How does a helical minibinder grip a surface where nonpolar leucine, valine and proline side chains lie among charged groups that prefer water? That is the problem posed by this site on ferrous iron transport protein A from Gemmatimonadota.

Target sequence: MDVPLRQAVELERIDAPNDEVEPLLERGILPGCKLRRVRNSPTGDPIISVEGTLLALRRESAAQLFVRKI

Starting binder, 81 residues: SEVNEIIADLVDTVFNILGPGKPSKKQKKKAEKVAEKTIKKLKKMGFSSKEIVKAVMKNPGGPSRKHKIFLLLTINKVFSQ

The predicted pose of the binder on its target:
Amino acid sequence: MDVPLRQAVELERIDAPNDEVEPLLERGILPGCKLRRVRNSPTGDPIISVEGTLLALRRESAAQLFVRKI
Amino acid sequence: SEVNEIIADLVDTVFNILGPGKPSKKQKKKAEKVAEKTIKKLKKMGFSSKEIVKAVMKNPGGPSRKHKIFLLLTINKVFSQ
């Protein structure tokens, strides 16, 4: 996921092995959900808004999210 | 609700196809076709991926963890198309 901060995007797909996709799906990170990159945590991991709910992702997990502009 | 009822029926159907043991390749293919068809129907009816996931996760008596994961992966596949 490589977008400017605060830009609203829609998740198109998660491009990862199933064992890495599963925990993201369980957190509500699904194709069709609305995302926004809000800020970085102090460690550099992105904090994203998923349908308005903030959560932190490891940079590796965020890189697996393929998005489109809304 | 309609999405909850449709998902409950799908969960039962997938459980019956895959069974309690390790499913065969034929069983997996059959379950995948049924799940994809149902999830595509729900998408066409206007349900979001989030609503469908909520129905899967809220199923109280329902699928084992592996069957819930199977459905979540199918939702990801359908909504990625």

Every structure described here, like every gain, loss or lack of change, is computed rather than measured. All mutations are in the binder, and each mutant is made from and compared with the incumbent, the best design so far.

Q: Asn76, on binder helix 4, rests against target Pro31. What does N76E do?

A: Predicted binding is weaker. The mutant has no reliable placement on the target, but a negative charge plausibly suits neither the proline ring nor the acidic surface.

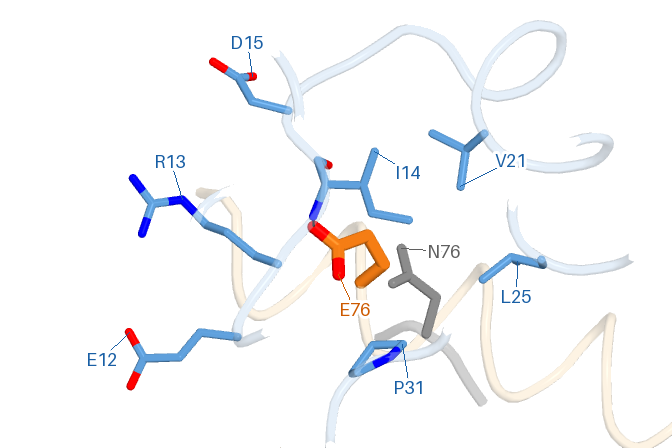
N76E, with the old side chain gray, the new one orange, and target residues including Ile14 and Pro31 blue. Only one of the repeated predictions is pictured each time, with dashes for its possible hydrogen bonds; the description keeps to bonds found in a majority of the models.

Q: On helix 4, Leu72 touches target Leu25, Leu73 meets target Asn18 and Val21, and Asn76 and Phe79 share target Pro31. How do L72V, L73M, N76D and F79R fare together?

A: They are predicted to diminish binding. The docking is uncertain, and although new charges near a nonpolar patch may hurt, no single mutation can be blamed.

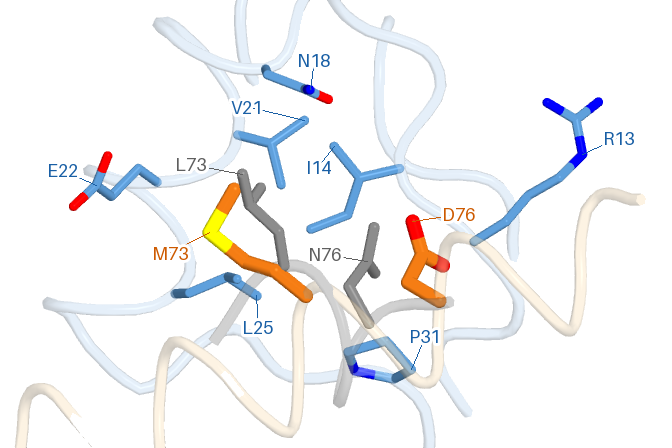
L73M and N76D with target Asn18, Val21 and Pro31.

Q: Ile69, on helix 4, leans on target Glu22. What about I69N?

A: Predicted binding is about unchanged, and the incumbent stays. A polar side chain may be tolerable here, though the mutant's position on the target is in doubt.

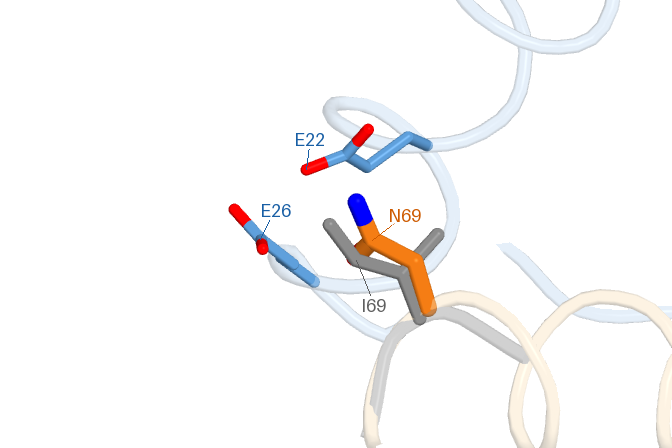
I69N laid onto the earlier pose, with target Glu22 and Glu26.

Q: What if N76F puts an aromatic ring where binder Asn76 meets target Pro31?

A: The predicted effect is negative. No dependable arrangement emerges; rings often stack well on proline, but this one may lack room.

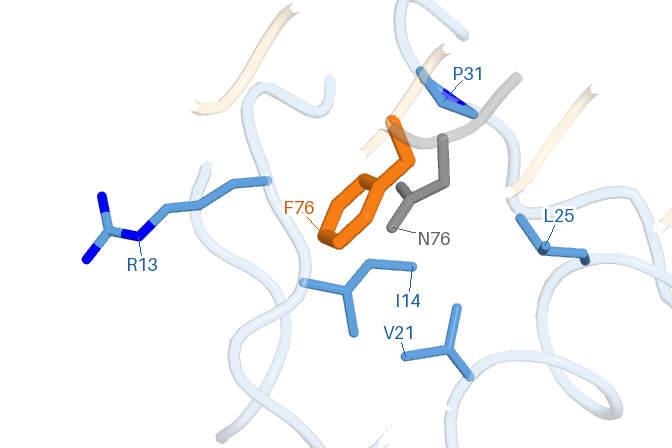
N76F with target Ile14, Leu25 and Pro31.

Q: How does N76Y, a ring with a hydroxyl, fare at that same contact with target Pro31?

A: Predicted binding is reduced, and the contacts are unresolved. Glutamate, phenylalanine and tyrosine are all larger than asparagine, suggesting that this position suits a compact side chain.

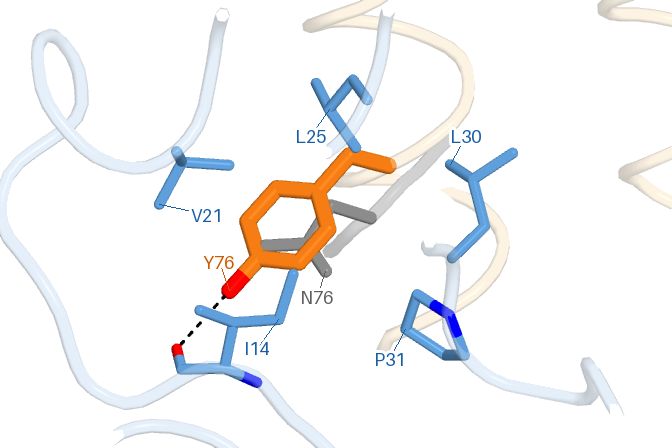
N76Y with target Leu25, Leu30 and Pro31.

Q: Ser49, on helix 3, touches target Leu30 and hydrogen-bonds to the backbone of target Pro31. What happens when S49K joins I69K, L73K and F79Y, at positions contacting target Asn18, Val21, Glu22 and Pro31?

A: The set is predicted to be deleterious. No trustworthy complex results, but the lysines may sacrifice more packing than they repay in attraction to an acidic surface.

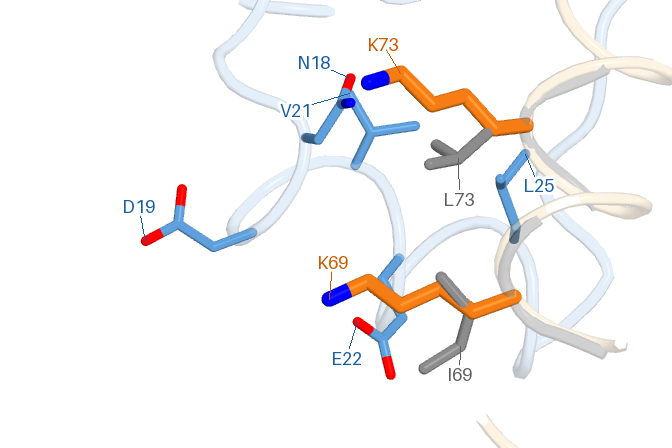
L73K and I69K laid onto the earlier pose, with target Asn18, Val21 and Glu22.

Q: Lys50, on helix 3, only grazes target Leu30. What comes of K50L?

A: The predicted effect is neutral, so lysine stays. Leu50 settles against target Glu10, perhaps gaining little because it cannot pair with the charge.

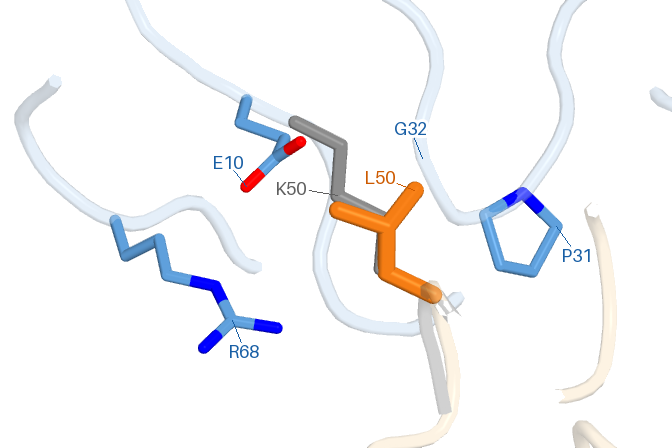
K50L with target Glu10, Pro31 and Gly32, the old binder laid onto the new pose.

Q: Lys68, on helix 4, makes no lasting target contact. Does K68R matter?

A: Predicted binding holds level, and the mutation is dropped. Arg68 also stays clear of the target, which may explain this, although binder Leu72 loses touch with target Leu25.

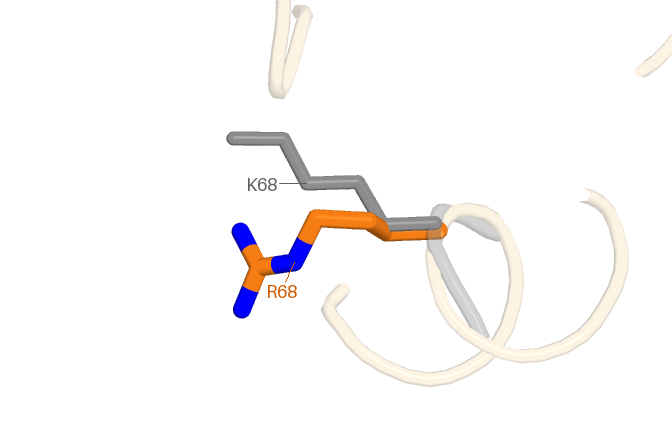
K68R, the old binder laid onto the new pose, with no target residue close enough to draw.

Q: Binder Ser49, Ile69, Leu72 and Leu73 span the target's helix and its Leu30–Pro31 loop. What follows from S49T, I69T, L72F and L73F?

A: Weaker binding is predicted. The fit is unsettled; adjacent phenylalanines might crowd the target helix, but the threonines could equally be responsible.

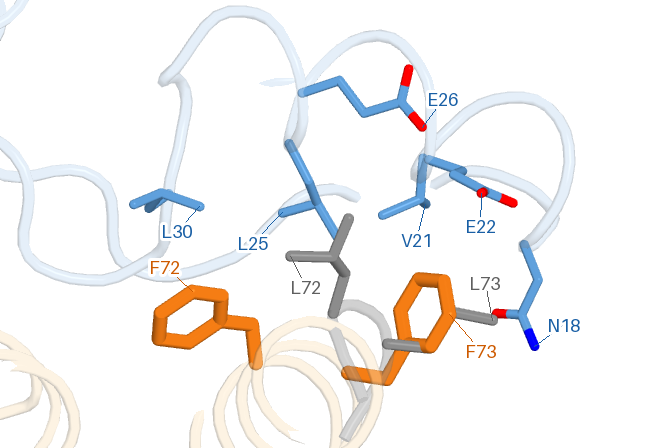
L73F and L72F with target Val21, Glu22 and Leu25.

Q: On helix 4, Arg65 forms a salt bridge with target Glu22, Leu72 and Leu73 lie against the target helix, and Ser80 brushes target Glu12, Arg13 and Pro31. What do R65K, L72R, L73V and S80T do?

A: Together they reduce predicted binding, so the starting design remains the incumbent. Without a credible docked structure, lost leucine packing is only a possible cause.

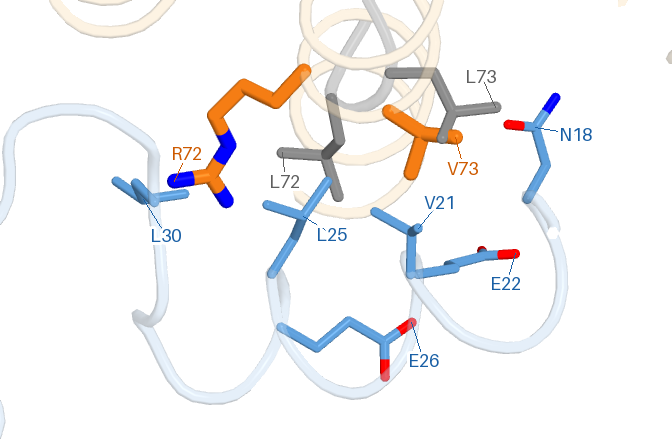
L73V and L72R with target Val21, Leu25 and Glu26.

Q: Binder Ser49 contacts target Leu30 and the backbone of target Pro31. What does S49P change?

A: Predicted binding is far stronger, and this mutant becomes the incumbent. Pro49 gives up the hydrogen bond and nestles against target Pro31. Its rigid ring probably supplies a nonpolar fit and may steady helix 3.

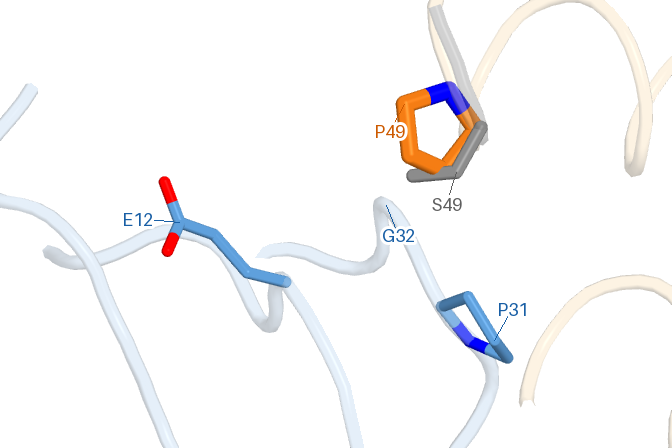
S49P with target Glu12, Pro31 and Gly32, the old binder laid onto the new pose.

Q: Binder Pro49 and Lys50 now meet target Pro31 and Gly32, while binder Ile69 and Leu73 press on the target helix. What of P49V, K50L, I69Y and L73M?

A: They are predicted to diminish binding sharply, and no clear binding mode survives. Losing the proline is a reasonable suspect, but its effect is not isolated.

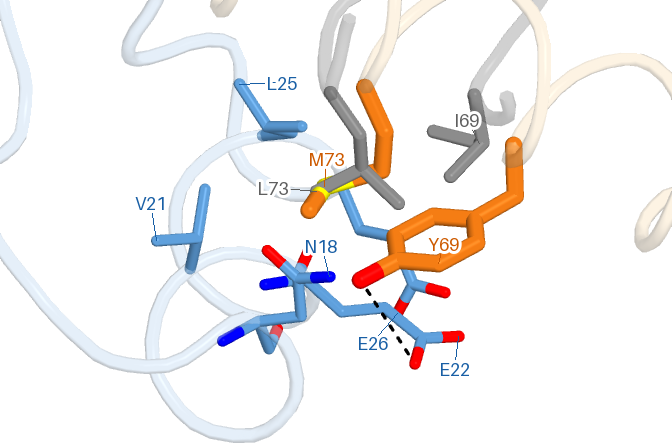
L73M and I69Y with target Val21, Glu22 and Leu25.

Q: Ser80, near the end of helix 4, lightly touches target Arg13 and Ile14. How does S80N fare?

A: Predicted binding is greatly improved, and the mutation is kept. Asn80 lies against target Arg13 and hydrogen-bonds both to it and to the backbone of target Ile14, while binder Lys50 gains contact with target Glu10. The longer amide seems to reach partners that serine cannot.

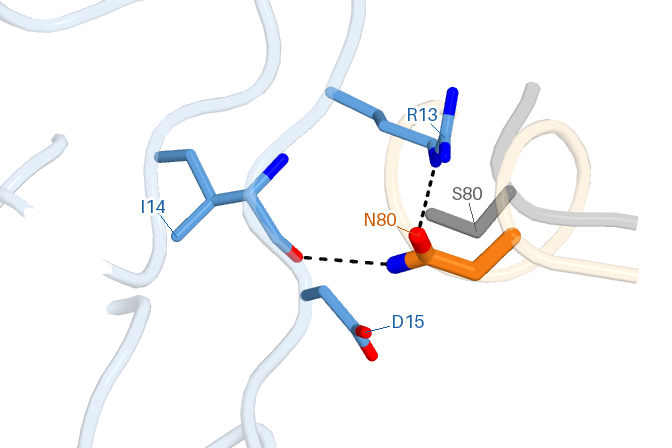
S80N with target Arg13, Ile14 and Asp15.

Q: On helix 3, Val53 contacts target Leu30 and Pro31, and Met57 skims target Leu30. On helix 4, Ile69 meets target Glu22, and Phe79 grazes target Arg13. What do V53A, M57Q, I69L and F79Q bring?

A: The set is predicted to be neutral and is not adopted. Leu69 spreads across target Glu22, Leu25 and Glu26, and Gln79 hydrogen-bonds to the backbone of target Glu12. However, Ala53 scarcely reaches the target, and binder Lys50 and Leu72 lose packing, so gains and losses may cancel.

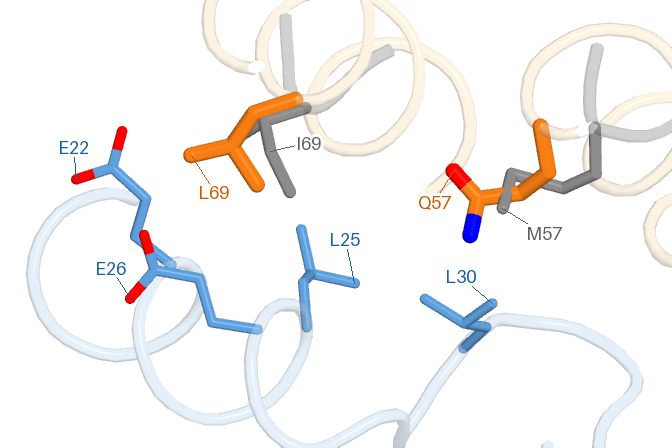
I69L and M57Q with target Glu22, Leu25, Glu26 and Leu30.

Q: Binder Asp12 (helix 1), Val56 (helix 3), and Lys68 and Thr74 (helix 4) have no persistent target contacts. What results from D12K, V56L, K68R and T74A?

A: The predicted effect is positive, and all four are carried forward. None of them engages the target, though binder Pro49 gains contact with target Glu12. The contacts leave the cause unclear; a more positive charge or altered helix packing might contribute.

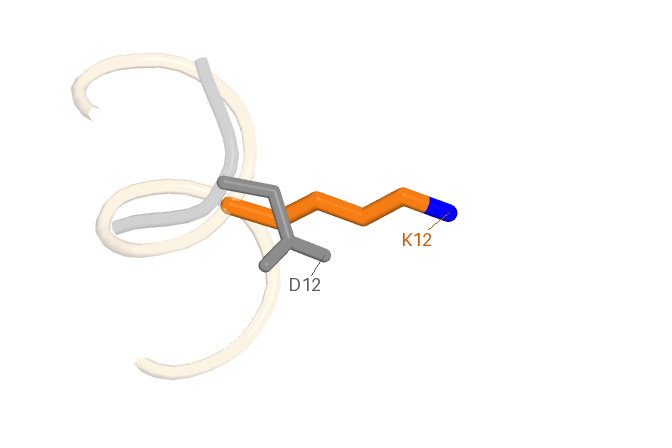
D12K, with no target residue close enough to draw.

Q: Binder Pro49 now rests on target Glu12 and Pro31. What does P49K do?

A: Predicted binding is much weaker, so proline stays. Lys49 finds no stable partner, the binder shifts, and its Lys50 loses both target Gly32 and a salt bridge to target Glu10. This suggests that proline holds its neighbor in position.

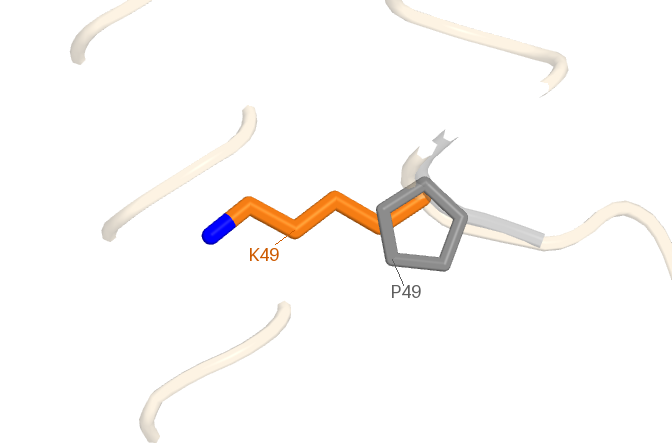
P49K, the old binder laid onto the new pose, with no target residue near enough to show.

Q: Binder Leu73 sits among target Asn18, Val21, Glu22 and Leu25. What is the effect of L73K?

A: It is predicted to be strongly deleterious, and leucine is retained. Lys73 still touches target Asn18 and forms a salt bridge with target Glu22, but abandons target Val21 and Leu25. Binder Pro49 also loses target Glu12. The ion pair apparently cannot replace the nonpolar packing.

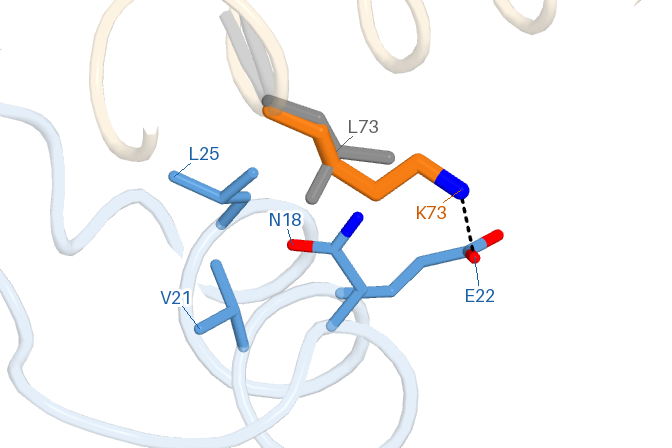
L73K with target Asn18, Val21, Glu22 and Leu25.

The best design overall carries D12K, S49P, V56L, K68R, T74A and S80N. Its predicted binding is far stronger than the starting design's, and its interface is modelled with confidence.

Final sequence: SEVNEIIADLVKTVFNILGPGKPSKKQKKKAEKVAEKTIKKLKKMGFSPKEIVKALMKNPGGPSRKHRIFLLLAINKVFNQ

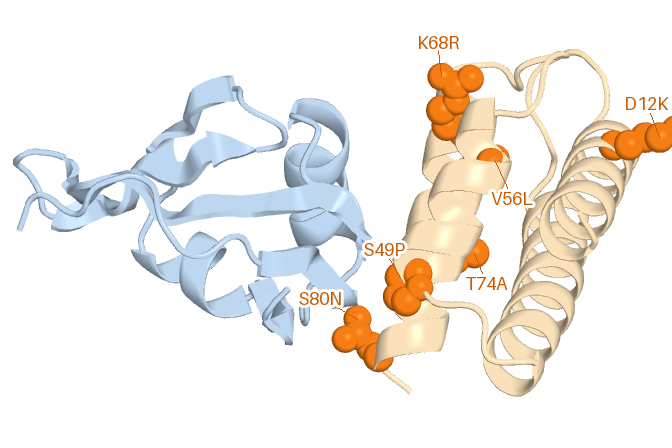
The final complex, target pale blue and binder pale orange, with side chains that differ from the start as orange spheres.

Q: What does this target want from a binder?

A: On helix 3, the predictions favor proline at 49 against target Glu12 and Pro31. Nearby, Val53 adds nonpolar contact and Lys50 pairs with target Glu10, though neither is shown to be essential. On helix 4, they favor leucine at 73 covering target Val21 and Leu25, supported by Leu72, and compact amides at 76 and 80 that hydrogen-bond to the backbone of target Ile14, with Asn80 also engaging target Arg13. Position 69, beside target Glu22, appears more tolerant.

The predictions argue against lysine at 49 or 73, and against glutamate or large aromatics at 76. Even on this acidic surface, they favor keeping a snug nonpolar fit over trading it for a charge.